Client: The target is an HTH marR-type domain-containing protein, with this sequence: MSKKMTAFGSKFIQTSKAISKKRQKLAETVGLEAAPAVAVMGEKKAKVSRCMVEILLCLDQSKTPQAVRDVSFDTEYSKGMISRCVENLRQQGYVTVERNVQDRRAVCIALTEKAKPVIADFHAKEKEMIETLYAGLNDADIQDLDRILEIVQANIADM

The starting minibinder is: SEEYQRVYRLYRELKRRIFAASGGSVSEESSDLLDAFGGFRILARANEAFARVLARRLEIAIEAV

Modelled complex:
Amino acid sequence: MSKKMTAFGSKFIQTSKAISKKRQKLAETVGLEAAPAVAVMGEKKAKVSRCMVEILLCLDQSKTPQAVRDVSFDTEYSKGMISRCVENLRQQGYVTVERNVQDRRAVCIALTEKAKPVIADFHAKEKEMIETLYAGLNDADIQDLDRILEIVQANIADM
Amino acid sequence: SEEYQRVYRLYRELKRRIFAASGGSVSEESSDLLDAFGGFRILARANEAFARVLARRLEIAIEAV
């Protein structure tokens, strides 16, 4: 494999990671703060606030109530961190928490109306970020990417 | 959009399969695969053509796991 192709693969993955990191930083800008009574011991306030926003976004994306383990899986925060951040959100009125009637050890976490402005603010900022990332790209560039990936995938399949 | 929702569901399925196959210990190769799609799926939210590209690539990746 040529050095150019190896450098391209690394650039592709690193660019994807950079996009994810920029989105993650946006979560800090929407202004959710941990309530002192339920603050997570040993964690910075910014990390707790970011986790709280990511929980709201996860619930919004799924469109249905979620268990702690599902939220933990999607956000990649530990179940313990999720449980503490959910309690913070519940006390501030952003989510409701109900026990699952079929599995009383499981809970269902659902958004409230109070969460909608926070989610909308994040999405507006995310839209601005995405528009900036597309600056200088056109539809032909995206079609070229699809064509290139199709060729590479076909070559892989023939190996 | 519908294509973005499809990308979301496919990405989640890919992650689920990788985690199930690994027994909870994800290899560097599998982590790189998830990273390759993780950030770029964010761009799919604003572009239907890009979303279709990613969805097709995700389907292929899922089959390979």

Consultant: All structures and binding outcomes here are computed rather than measured.

Client: The first round is Q5N+L43I. Binder Gln5 hydrogen-bonds to target Gln61, while Leu43 rests against target Ile19, Leu133 and Tyr134. What happens?

Consultant: It ranks lower than the start, with no reliable binding pose. Isoleucine's earlier branching may fit that hydrophobic patch poorly, or asparagine may be too short.

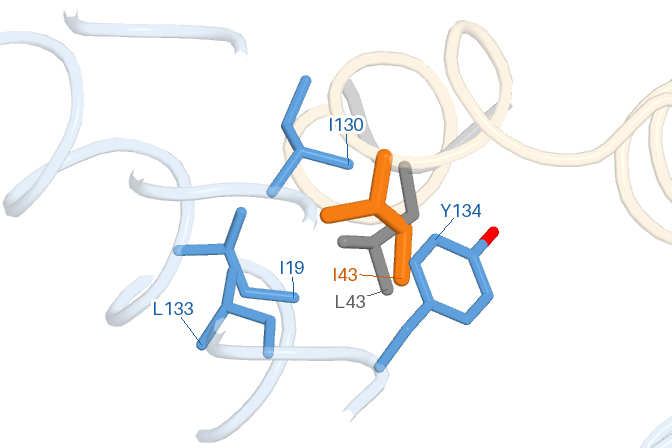
L43I beside target Ile19, Leu133 and Tyr134, with the old side chain gray, the new one orange and target residues blue. Throughout, dashed lines are the polar contacts of just the one model drawn; a bond that most other predictions lack is treated as absent in the text.

Client: And G39I+R45F? The binder's Gly39 backbone hydrogen-bonds to target Ser16 and Ser20; Arg45 pairs with target Glu126 and touches Ile130.

Consultant: The modelled interaction gets much weaker, and placement is uncertain. Isoleucine probably crowds a close approach between helices, and phenylalanine cannot form a salt bridge.

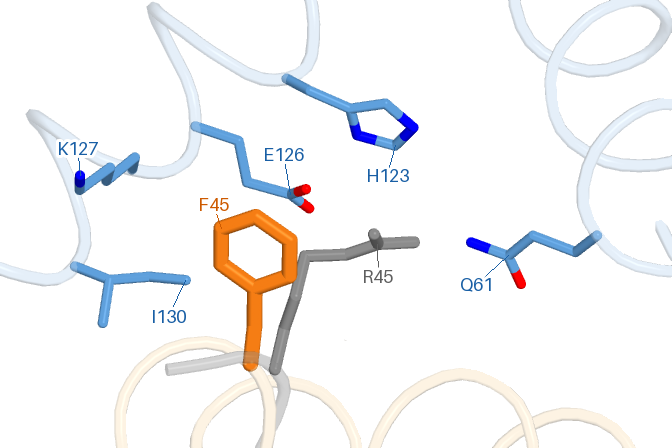
R45F near target Glu126 and Ile130.

Client: What about Y8M+D32R+F40W+R45N? Besides Arg45, this replaces Tyr8 on target Gln61, Asp32 on target Ile13, and Phe40 on target Phe12, Thr15, Ser16 and Ile19.

Consultant: It ranks lower and lacks a dependable pose. Tryptophan may be oversized, but any of the four changes could be responsible.

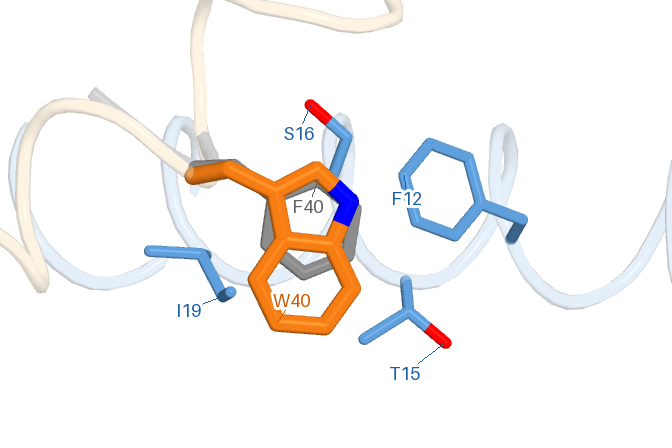
F40W beside target Phe12, Thr15, Ser16 and Ile19.

Client: How does G39A+V53Q fare? Gly39 faces target Ser16 and Ser20, and Val53 touches target Asp146.

Consultant: The modelled interface deteriorates sharply, leaving no clear arrangement. Even a methyl group may be too much at binder position 39, though Gln53 could contribute.

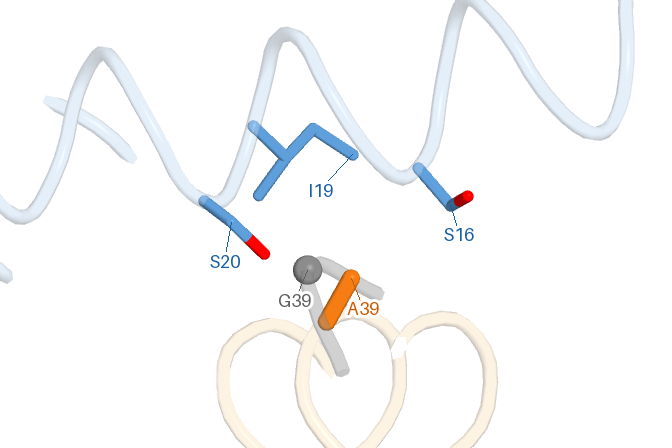
G39A near target Ser16, Ile19 and Ser20.

Client: And A36I+A46E, in the binder's second helix? Ala36 touches target Phe12 and makes a backbone hydrogen bond to Ser16; Ala46 only grazes target Ile130 and Tyr134.

Consultant: The modelled interaction gets stronger, making this the current lead. Ile36 keeps alanine's contacts and adds target Ile13. Glu46 lies against target Ile130 and forms a salt bridge with Lys127. Added hydrophobic burial and charge pairing may both help.

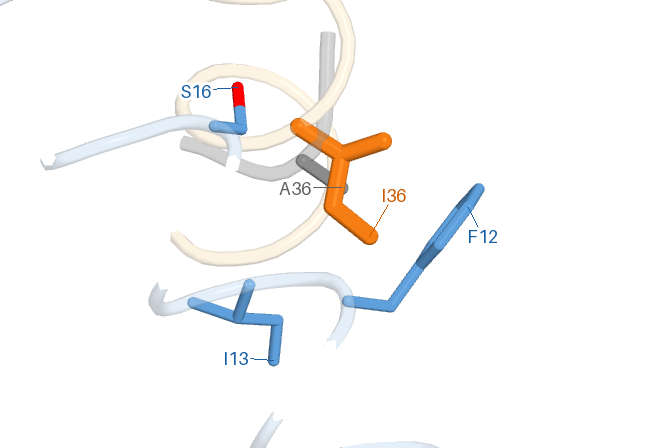
A36I beside target Phe12, Ile13 and Ser16.

Client: From that lead, what does G39S+E46P do? Gly39 bonds to target Ser16, and Glu46 meets target Lys127 and Ile130.

Consultant: It ranks far lower, without a trustworthy pose. Proline removes the charge and probably distorts the helix, while serine may crowd the glycine site.

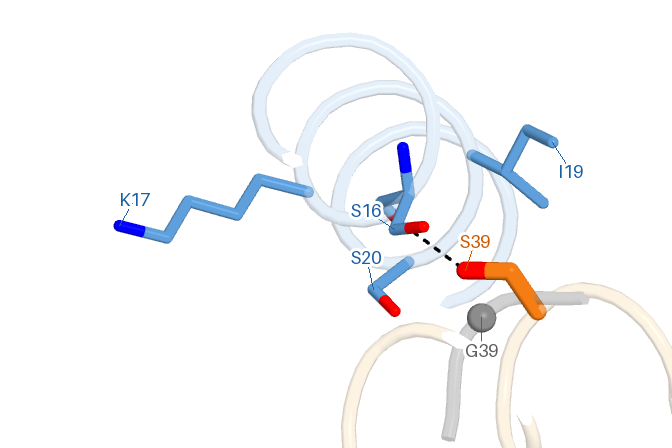
G39S near target Ser16 and Ser20.

Client: What about Y8R+F37H+E46Q+R56Y? Tyr8 touches target Gln61, Phe37 has no consistent partner, and Glu46 and Arg56 pair with target Lys127 and Asp146, respectively.

Consultant: The modelled interaction becomes far weaker, its geometry unresolved. Removing the charges behind two salt bridges is a plausible cause.

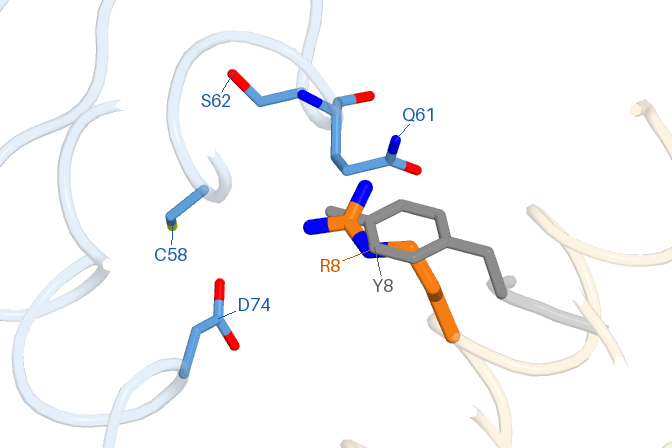
Y8R near target Gln61 and Asp74.

Client: And R16I+D35L+A49L+R56K? Arg16 and Ala49 just brush target Phe73 and Ile142, respectively. Asp35 pairs with target Lys17, and Arg56 with target Asp146.

Consultant: The modelled interface improves, and all four join the current lead. Ile16 settles against target Phe73, and Leu49 against target Asp139 and Ile142. Leu35 still touches target Lys17 without the salt bridge, while Lys56 preserves the Asp146 pairing. Extra nonpolar contact probably outweighs the losses, which include binder Phe40's backbone bond to target Ser16, but no single change can take the credit.

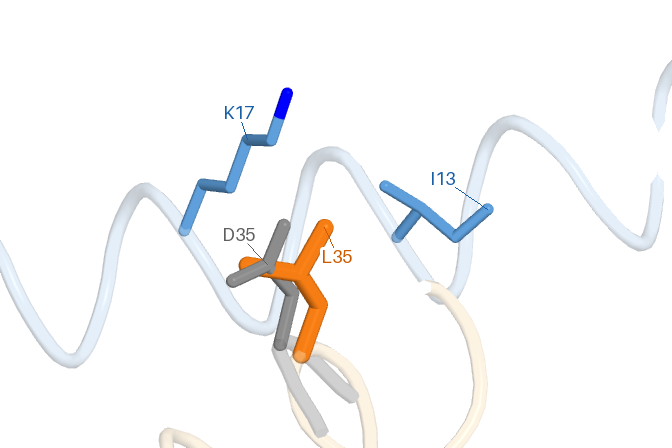
D35L beside target Ile13 and Lys17.

Client: How about D32P+R45Y? Asp32 touches target Ile13; Arg45 now hydrogen-bonds to target His123 besides pairing with Glu126.

Consultant: This ranks lower. Pro32 meets target Ile156 instead, and Tyr45 lies on target His123, Lys127 and Ile130. Binder positions 45 and 46 both lose their salt bridges, which may cost more than the ring supplies.

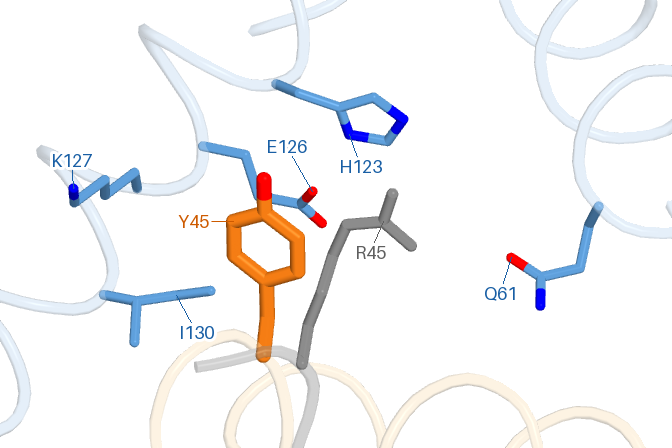
R45Y among target His123, Glu126, Lys127 and Ile130.

Client: What comes of D32I+A44E+L49K+R57D? Asp32 contacts target Ile13, Ala44 skims target Tyr134, Leu49 meets target Asp139 and Ile142, and Arg57 engages target Leu149, Glu150 and Gln153.

Consultant: A much weaker modelled interaction, with no convincing pose. Asp57 may be repelled by target Asp146 and Glu150, and the new charges at binder positions 44 and 49 may suit their hydrophobic neighbours poorly.

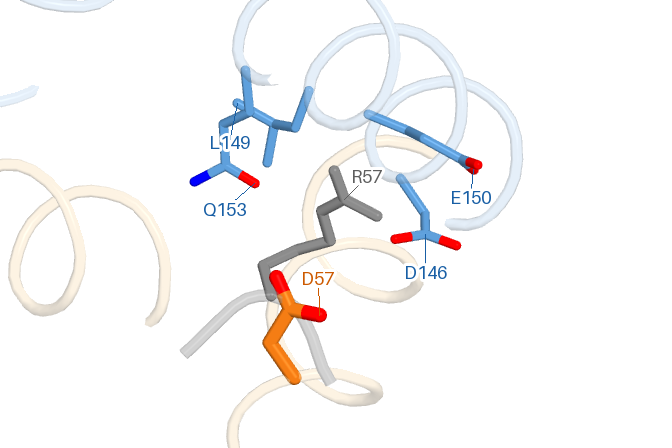
R57D laid onto the earlier design's pose, near target Asp146, Leu149 and Glu150.

Client: And I36L+F40W+A44V+K56A? Ile36 touches target Ile13, Phe40 covers target Phe12 and Ile19, Ala44 grazes target Tyr134, and Lys56 pairs with target Asp146.

Consultant: The modelled interface deteriorates greatly. Leu36 shifts to target Phe12, Trp40 keeps its neighbours and hydrogen-bonds to that residue's backbone, and Val44 remains marginal. Ala56 loses contact, and binder Glu46 comes near the like-charged target Glu131. Poorer electrostatics or strain from the larger ring could outweigh the new bond.

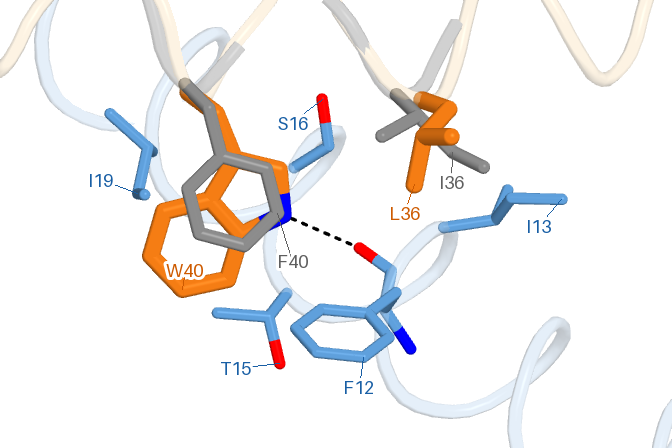
F40W and I36L beside target Phe12, Ile13 and Ile19.

Client: What about Q5E+K15P+D32E+F40A? Gln5 bonds to target Gln61, Lys15 holds target Phe73 and Glu76, Asp32 touches target Ile13, and Phe40 covers the target's Phe12 patch.

Consultant: It ranks much lower and cannot be placed reliably. Proline likely disrupts the binder's first helix, while alanine would leave the patch largely uncovered.

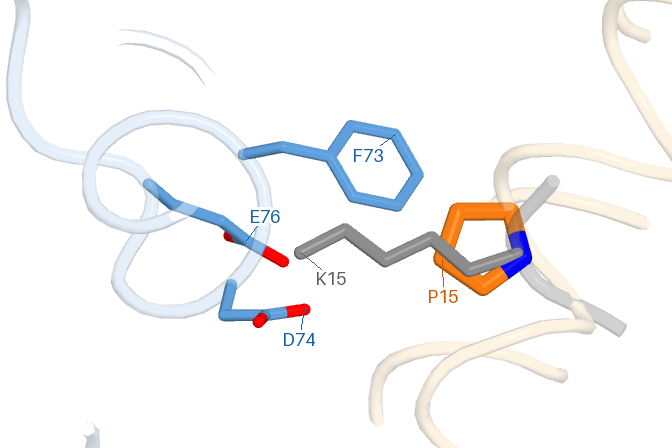
K15P laid onto the earlier design's pose, near target Phe73, Asp74 and Glu76.

Client: And Y8R+E46W? Tyr8 leans on target Gln61; Glu46 pairs with target Lys127 and touches Ile130.

Consultant: The modelled interaction weakens substantially. Arg8 gains a hydrogen bond to target Gln61 as binder Gln5 loses its own. Trp46 keeps both neighbours but no salt bridge, suggesting that charge matters there, although Arg8 may share the blame.

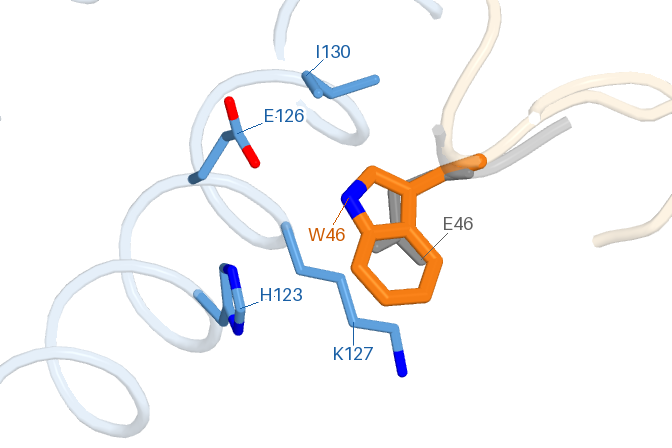
E46W beside target Lys127 and Ile130.

Client: How does E29M+R57F do? Glu29 has no stable partner. Arg57 touches target Leu149, pairs with Glu150 and hydrogen-bonds to Gln153.

Consultant: The ranking is essentially unchanged, so the current lead stays. Met29 remains unengaged, and Phe57 keeps only target Leu149. Added packing elsewhere, including binder Ile36 against target Phe12, may offset the lost polar contacts.

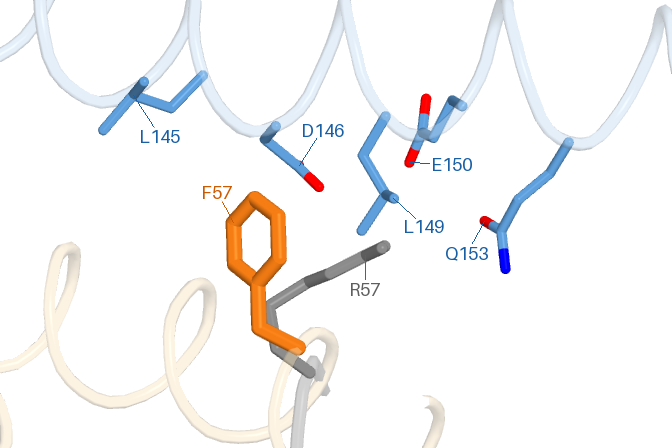
R57F near target Leu149, Glu150 and Gln153.

Client: What about A44V+E46G? Ala44 hardly reaches target Tyr134, while Glu46 engages target Lys127 and Ile130.

Consultant: The modelled interface deteriorates severely, with no settled pose. Glycine gives up the salt bridge and probably loosens the helix; valine, also a weaker helix former than alanine, may add to that.

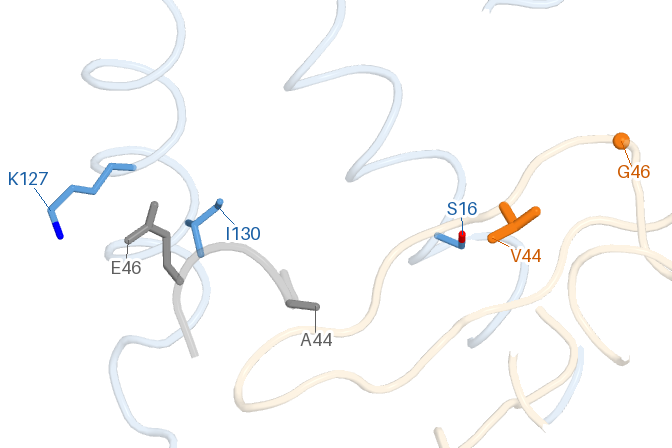
E46G and A44V laid onto the earlier design's pose, with target Lys127 and Ile130.

Client: And E29D+L35M+F37N+F50Y? Glu29 and Phe37 lack lasting target contacts, Leu35 meets target Ser16 and Lys17, and Phe50 touches target Ile142.

Consultant: It ranks far lower, with no dependable contacts to explain why. Tyrosine's hydroxyl might be awkward to bury, or Phe37 might support the binder's own fold.

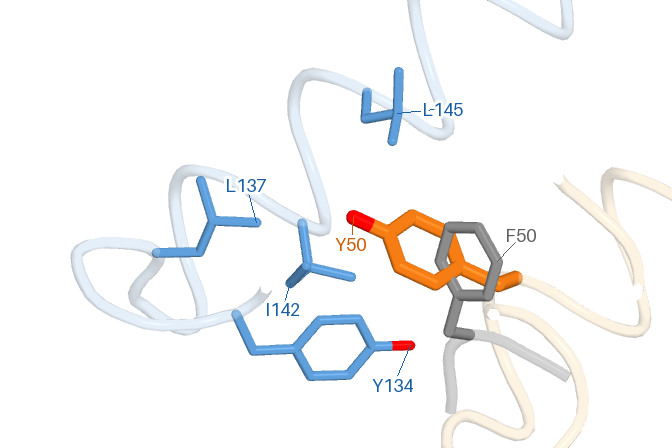
F50Y near target Tyr134, Ile142 and Leu145.

Client: What does F40Y+R45M+N47M+K56P do? Phe40 covers the target's Phe12 patch, Arg45 holds target His123 and Glu126, loop residue Asn47 touches target Tyr134, and Lys56 pairs with target Asp146.

Consultant: The modelled interaction gets much weaker, and no clear pose emerges. Losing two paired charges and putting proline into the third helix are plausible causes.

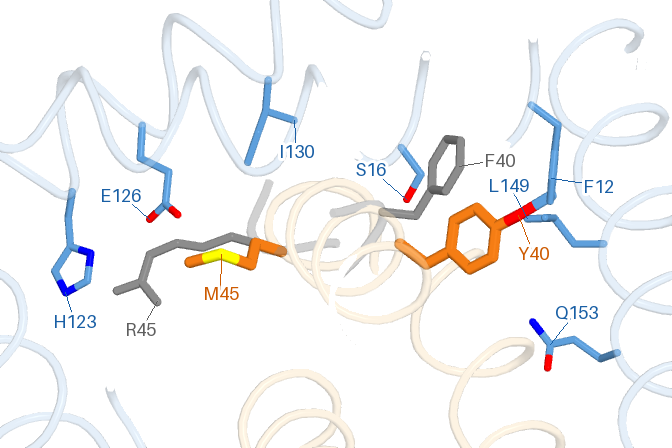
F40Y and R45M with target Phe12, Ser16, His123 and Glu126.

Client: Which design comes out best?

Consultant: The lead from round eight, carrying R16I+D35L+A36I+A46E+A49L+R56K, ranks far higher than the start: SEEYQRVYRLYRELKIRIFAASGGSVSEESSDLLLIFGGFRILARENELFARVLAKRLEIAIEAV

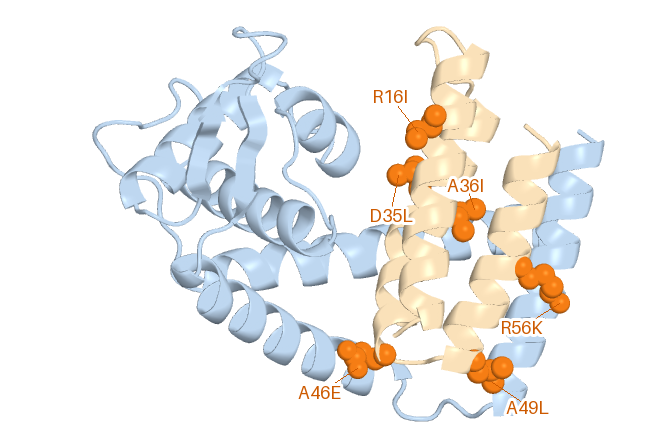
The final complex, with the target pale blue, the binder pale orange and side chains differing from the start as orange spheres.

Client: So what does this target want from a binder?

Consultant: The predictions favor a hydrophobic face on the binder's second helix: Ile36, Phe40, Ile42 and Leu43 against target Phe12, Ile13, Ile19, Ile130 and Tyr134, with tiny Gly39 beside target Ser16. On the flanks, they favor nonpolar Ile16 and Phe19 on target Phe73, and Leu49 and Phe50 on target Ile142.

Complementary charges surround these patches: binder Arg12, Lys15, Arg45 and Lys56 pair with target Asp74, Glu76, Glu126 and Asp146, respectively, and binder Glu46 with target Lys127. Salt bridges at binder positions 35 and 57 appear more dispensable.

The predictions disfavor helical prolines, anything larger than glycine at 39, replacing Phe40, and removing the charges at 45, 46 or 56. Since every round combines changes, each of these preferences remains an inference.